Q: A methionine sits on a helix of the target, just ahead of a short loop, in the site this minibinder covers. The target is a sulfurtransferase from Omnitrophica bacterium, or possibly one domain of it.

Target sequence: MPKSFKEFVQEARESGIPEIDAKTLKEKMERGDRFVLIDVRDTEDRENGTIPGAIHLSKGKLELKIADEISDPKEEIVLHCGGGSRSLLAAKSLREMGYENVTSLAGGYRGWKELQ

Starting binder, 77 residues: SLKTEIISLIQQLYYIAELAAKDPAVKKILEYIAGGHEKKARKLAKDKKISEEKLERMIKLLKKLVKRYKRIIKKLN

How do the two fit together?

A: Every structure and outcome here is a computed prediction, and none comes from an experiment. The binder's first helix runs across the site, with Tyr15 against that methionine, Met29, and Gln11 hydrogen-bonded to the backbone of the target's Phe35 and Leu37. Its fourth helix meets the target from Glu30 to Arg34. Each mutant is compared with the baseline, the best design up to that point.

Q: What does Lys22→Arg do in the binder's first helix?

A: Predicted binding is about the same. Lysine hydrogen-bonds to the target's Gln116, whereas arginine simply rests against it. Both are long and positively charged, and the hydrogen bond appears to be worth little. The baseline keeps lysine.

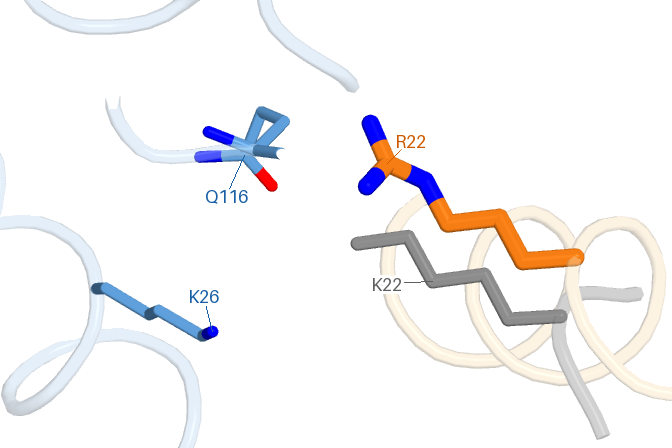
Lys22→Arg near Lys26 and Gln116, with the old side chain in gray, the new one in orange and the target's residues in blue. Only one of the repeated predictions is pictured each time, with dashes for its possible hydrogen bonds; the description keeps to bonds found in a majority of the models.

Q: And Tyr15→Asp, in the same helix?

A: Computed binding goes down sharply. Tyrosine lies against the target's Met29 and Glu30, but with aspartate the binder finds no reliable placement. A short, charged side chain probably cannot cover methionine as a ring does, and it may repel the glutamate.

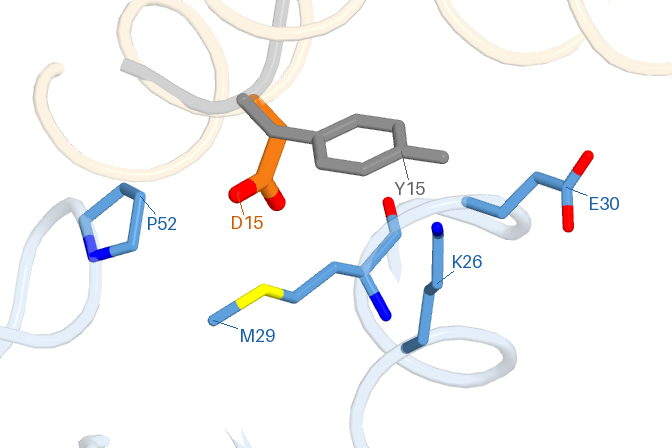
Tyr15→Asp, laid onto the earlier design's pose, with the target's Lys26, Met29, Glu30 and Pro52.

Q: How does Lys64→Ser fare in the fourth helix?

A: It comes out level with the baseline. Lysine lies along the target's Arg31 and Gly32 and hydrogen-bonds to the Arg31 backbone, while serine hardly reaches them. The binder's Arg68 loses its packing on Arg34, but the first helix gains contacts, including a hydrogen bond from Ser8 to the Phe35 backbone, which may compensate. Lysine stays.

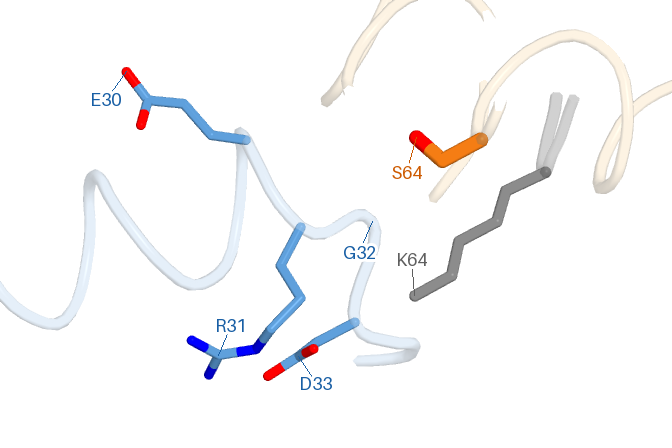
Lys64→Ser beside the target's Glu30, Arg31, Gly32 and Asp33.

Q: What about Tyr15→Arg?

A: This mutant is far inferior by the score. The tyrosine's contacts with Met29 and Glu30 give way to an uncertain pose. Arginine could in principle pair with the target's glutamate, but with either charge faring so poorly, the missing aromatic ring is the likelier cause.

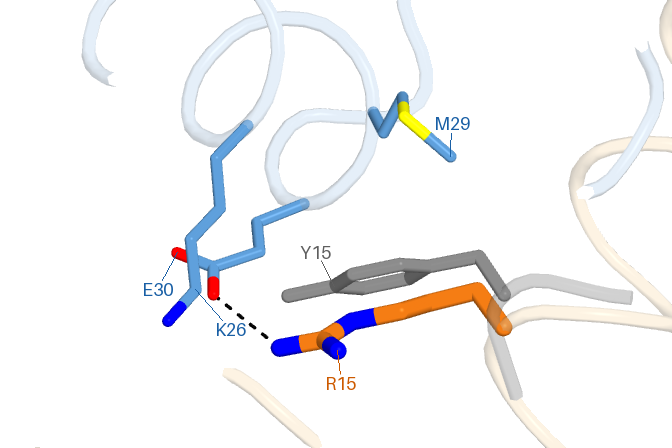
Tyr15→Arg with the target's Lys26, Met29 and Glu30.

Q: What happens with Glu18→Trp, a turn further along?

A: It is expected to enhance affinity, and it becomes the baseline. Glutamate touches only the target's Pro52, while tryptophan reaches Trp112 and Gln116 as well. A broad ring suits proline and tryptophan surfaces, and the added burial plausibly outweighs the loss of the binder's Tyr14 contact with Pro52 and its Lys22 hydrogen bond to Gln116.

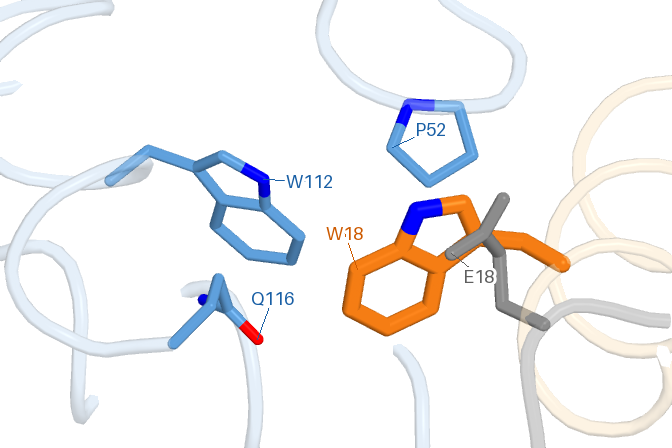
Glu18→Trp with the target's Pro52, Trp112 and Gln116.

Q: Where does Leu61→Glu, in the fourth helix, leave things?

A: Predicted binding is weaker, so leucine remains. Leucine only grazes the target from Met29 to Gly32, and glutamate presses against Glu30 and Arg31. That closer contact puts two acids together, which may be the cost. The binder's Lys64 and Arg68 also lose their packing on Gly32 and Arg34, although Ile7 and Ser8 gain some.

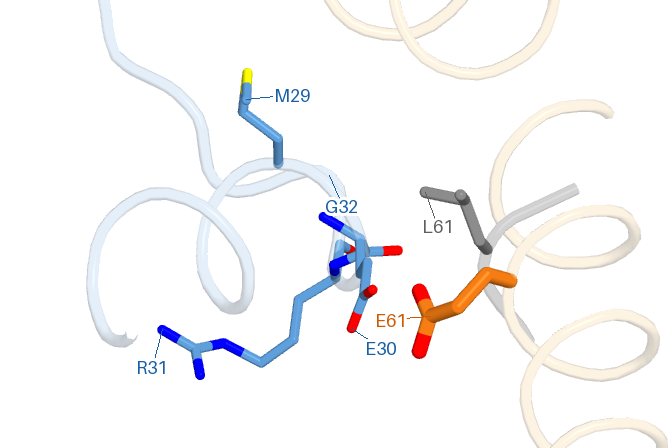
Leu61→Glu facing the target's Met29, Glu30, Arg31 and Gly32.

Q: What is the effect of Tyr14→Met, in the first helix?

A: Computed binding is essentially unchanged, and tyrosine is retained. Methionine lies on the target's Gly53 just as tyrosine does. Glycine offers only backbone to lean on, which apparently does not call for a ring.

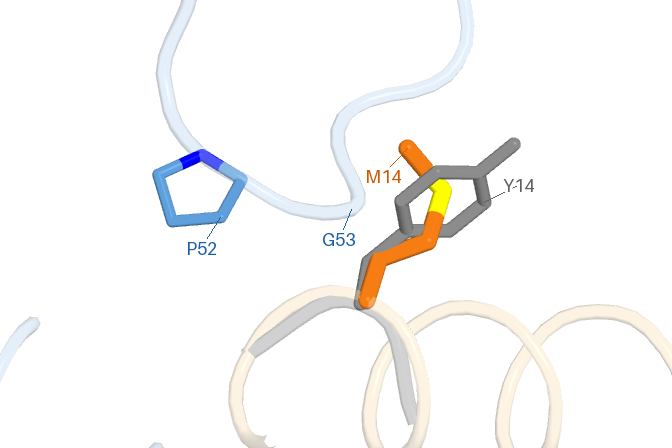
Tyr14→Met beside the target's Pro52 and Gly53.

Q: And Arg68→Asp, in the fourth helix?

A: The prediction is roughly a tie, so arginine stays. Arginine rests on the target's Arg34, whereas aspartate makes no lasting contact. The binder's Lys64 also loses its hydrogen bond to Arg31, while Tyr14 regains Pro52. Tolerance of a charge reversal suggests that this position contributes little.

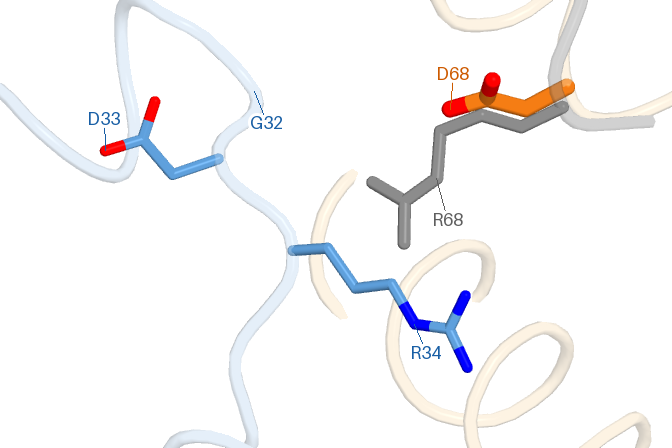
Arg68→Asp near the target's Gly32, Asp33 and Arg34.

Q: How does Tyr15→Phe compare?

A: It comes out ahead in the prediction and is carried forward alongside Trp18. Phenylalanine keeps the contacts with the target's Met29 and Glu30, and the binder's Trp18 now touches Lys26 too. Only a hydroxyl is removed, so a reasonable inference is that this spot favors a ring with no polar tip to accommodate.

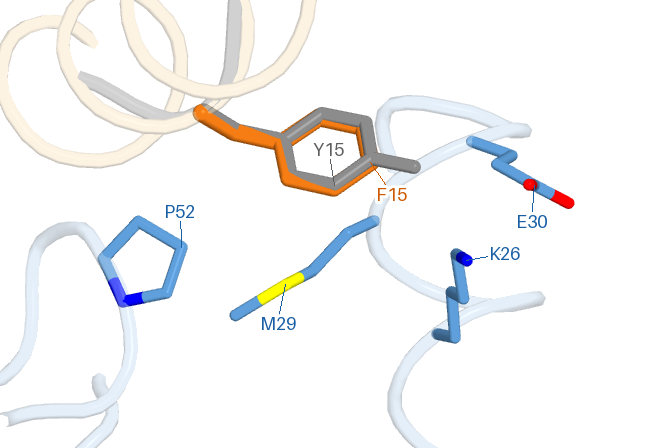
Tyr15→Phe among the target's Lys26, Met29, Glu30 and Pro52.

Q: What does Gln11→Asn do, in the first helix?

A: It is expected to reduce affinity. Glutamine hydrogen-bonds to the backbone of the target's Phe35 and Leu37. Asparagine keeps the bond to Phe35 and the contact with Gly53, but loses the Leu37 bond and the packing on Phe35. It has the same amide on a chain one carbon shorter, so reach is probably what matters. Glutamine stays.

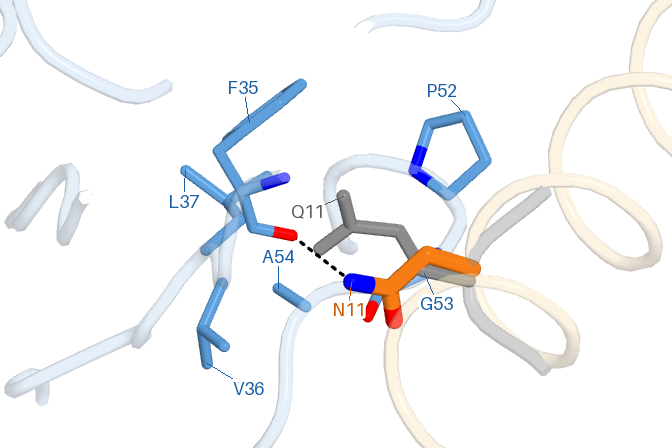
Gln11→Asn with the target's Phe35, Val36, Leu37 and Gly53.

Q: What about Phe15→Leu?

A: Predicted binding is much weaker. Leucine still touches the target's Met29 and Glu30, but elsewhere in the binder Gln11, Trp18 and Arg68 lose their packing on Phe35, Lys26 and Arg34, respectively. Being hydrophobic seems insufficient here, and a branched side chain may seat the helix less well than a flat ring.

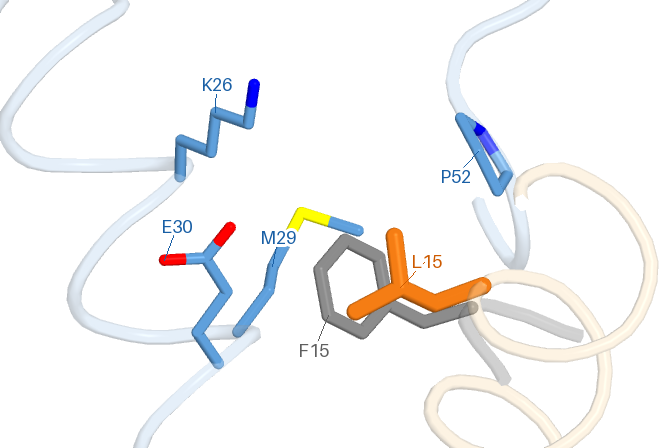
Phe15→Leu with the target's Lys26, Met29, Glu30 and Pro52.

Q: And Ser8→Val, earlier in that helix?

A: This mutant is superior by the score, so Val8 joins Phe15 and Trp18 in the baseline. Serine only brushes the target's Asp33, Arg34 and Phe35, while valine packs against Arg34, whose long carbon chain can partner a nonpolar group. That likely offsets the lost hydrogen bond from the binder's Ser1 backbone to Glu75, and the lost packing of Gln11 on Phe35 and Arg68 on Arg34.

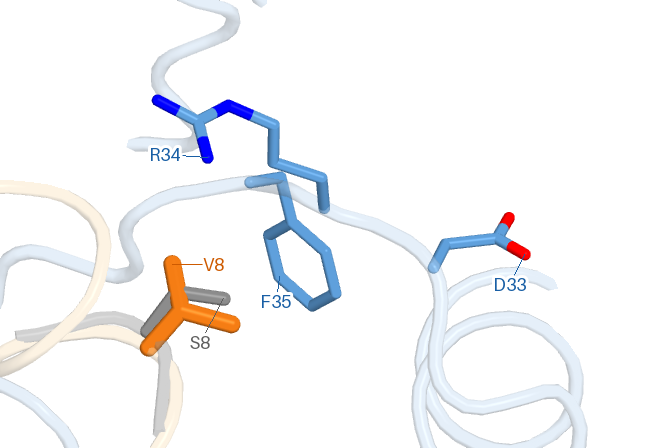
Ser8→Val against the target's Asp33, Arg34 and Phe35.

Q: How does Phe15→Met turn out?

A: It falls far behind in the prediction. Methionine touches the target's Met29 and Glu30 just as phenylalanine does, so the contacts do not explain the drop. A flexible chain may be a poor substitute for a rigid aromatic face.

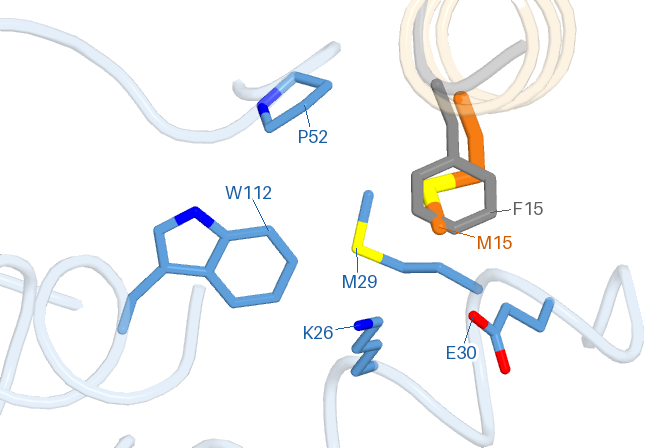
Phe15→Met with the target's Lys26, Met29, Glu30, Pro52 and Trp112.

Q: What comes of Lys3→Arg, near the start of the binder?

A: Expected affinity holds steady, and lysine is kept. Both residues hydrogen-bond to the backbone of the target's Asp68 and lie against Glu69. Arginine adds a salt bridge to Glu69, but the binder's Ile7 slips off Ile55. Either positive side chain seems to suit this acidic patch.

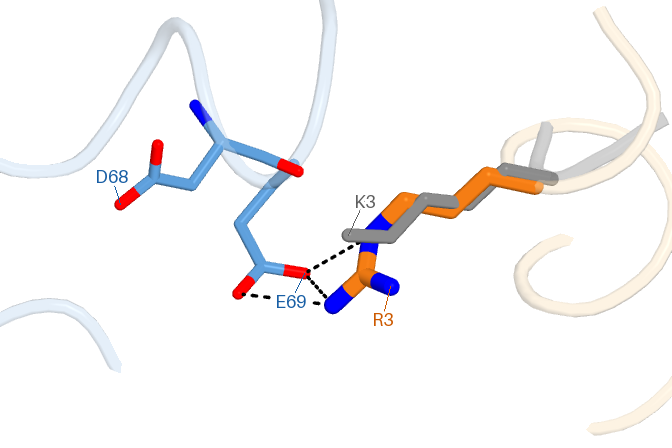
Lys3→Arg beside the target's Asp68 and Glu69.

Q: And Tyr14→Arg?

A: There is no real difference by the score. In this baseline tyrosine covers the target's Pro52 and Gly53; arginine keeps only Gly53, and the binder's Ile7 loses Ile55. Since methionine is tolerated too, the position appears to accept long side chains of quite different chemistry. Tyrosine remains.

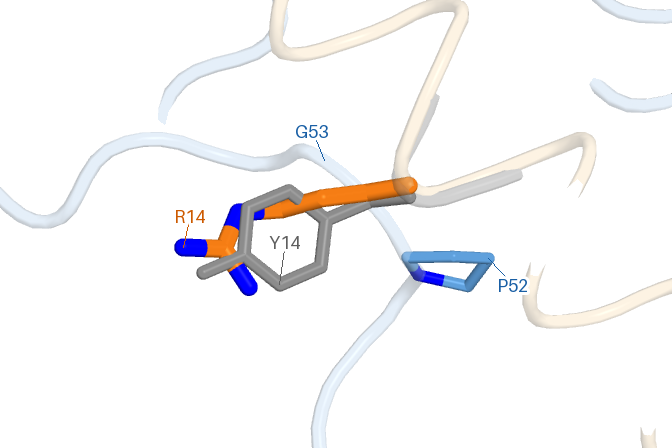
Tyr14→Arg near the target's Pro52 and Gly53.

Q: What does Phe15→Lys do?

A: Computed binding drops steeply. Lysine keeps the contact with the target's Met29 but loses Glu30, despite their opposite charges. New contacts from the binder's Lys3, Thr4 and Ile7 around Asp68 and Glu69 do not make up for it. As with the other nonaromatic replacements here, losing the ring is the probable cause.

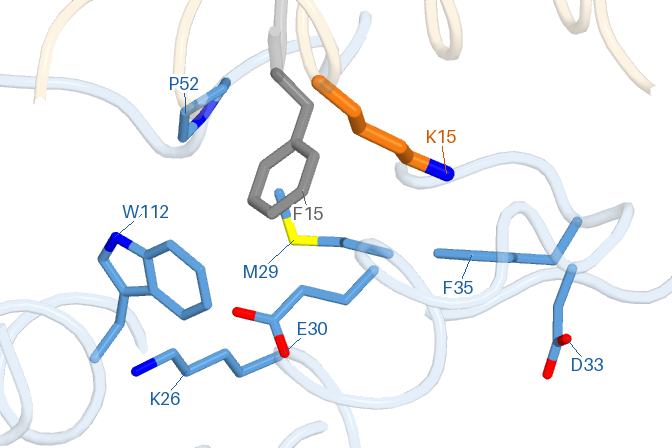
Phe15→Lys with the target's Lys26, Met29, Glu30 and neighboring residues.

Q: How does Trp18→Phe fare?

A: Predicted binding stays about where it is, and tryptophan is retained. Phenylalanine still meets the target's Pro52, Trp112 and Gln116. It gives up Lys26, which the binder's Phe15 picks up. The smaller ring seems enough to cover this patch.

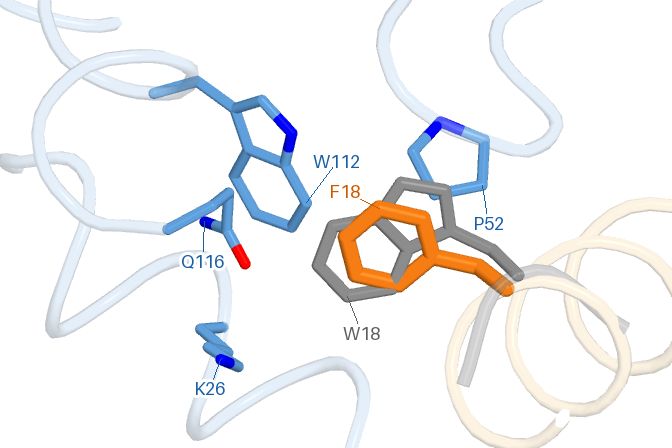
Trp18→Phe among the target's Lys26, Pro52, Trp112 and Gln116.

Q: And Val8→Ile?

A: It comes out even in the prediction, so valine stays. Isoleucine keeps the packing on the target's Arg34 and extends to Val36, while the binder's Ile7 trades Ile55 for Glu69. The extra carbon fits but brings no evident gain.

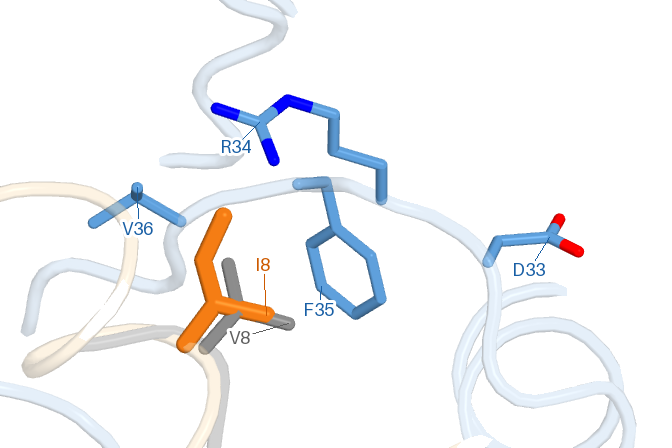
Val8→Ile with the target's Asp33, Arg34, Phe35 and Val36.

Q: Which design is best overall?

A: The one carrying Ser8→Val/Tyr15→Phe/Glu18→Trp, all in the first helix. Its predicted binding is much stronger than that of the starting design, and its interface is modelled with confidence.

Final sequence: SLKTEIIVLIQQLYFIAWLAAKDPAVKKILEYIAGGHEKKARKLAKDKKISEEKLERMIKLLKKLVKRYKRIIKKLN

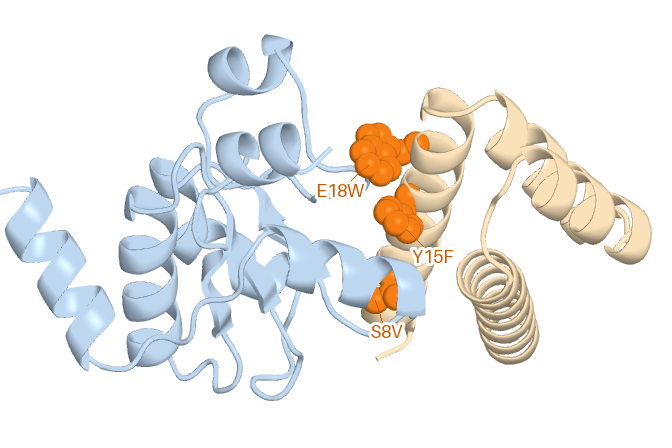
The whole final complex, with the target in pale blue, the binder in pale orange and the side chains that differ from the start as orange spheres.

Q: What does this target want from a binder?

A: The predictions favor a helix that presents nonpolar side chains around one well-placed amide. Binder position 15, over the target's Met29 and Glu30, needs an aromatic ring, with phenylalanine ahead of tyrosine. Position 18 does well with tryptophan or phenylalanine against Pro52, Trp112 and Gln116, and position 8 with valine or isoleucine against Arg34. Position 11 favors glutamine, which is long enough to bond to the backbone of both Phe35 and Leu37.

Binder positions 3, 14, 22, 64 and 68 tolerate the replacements tried, and gaining or losing a polar contact at these positions has little effect on computed binding. The predictions argue against shortening Gln11, against an acid at position 61 beside the target's Glu30, and most strongly against a charged or aliphatic side chain at position 15.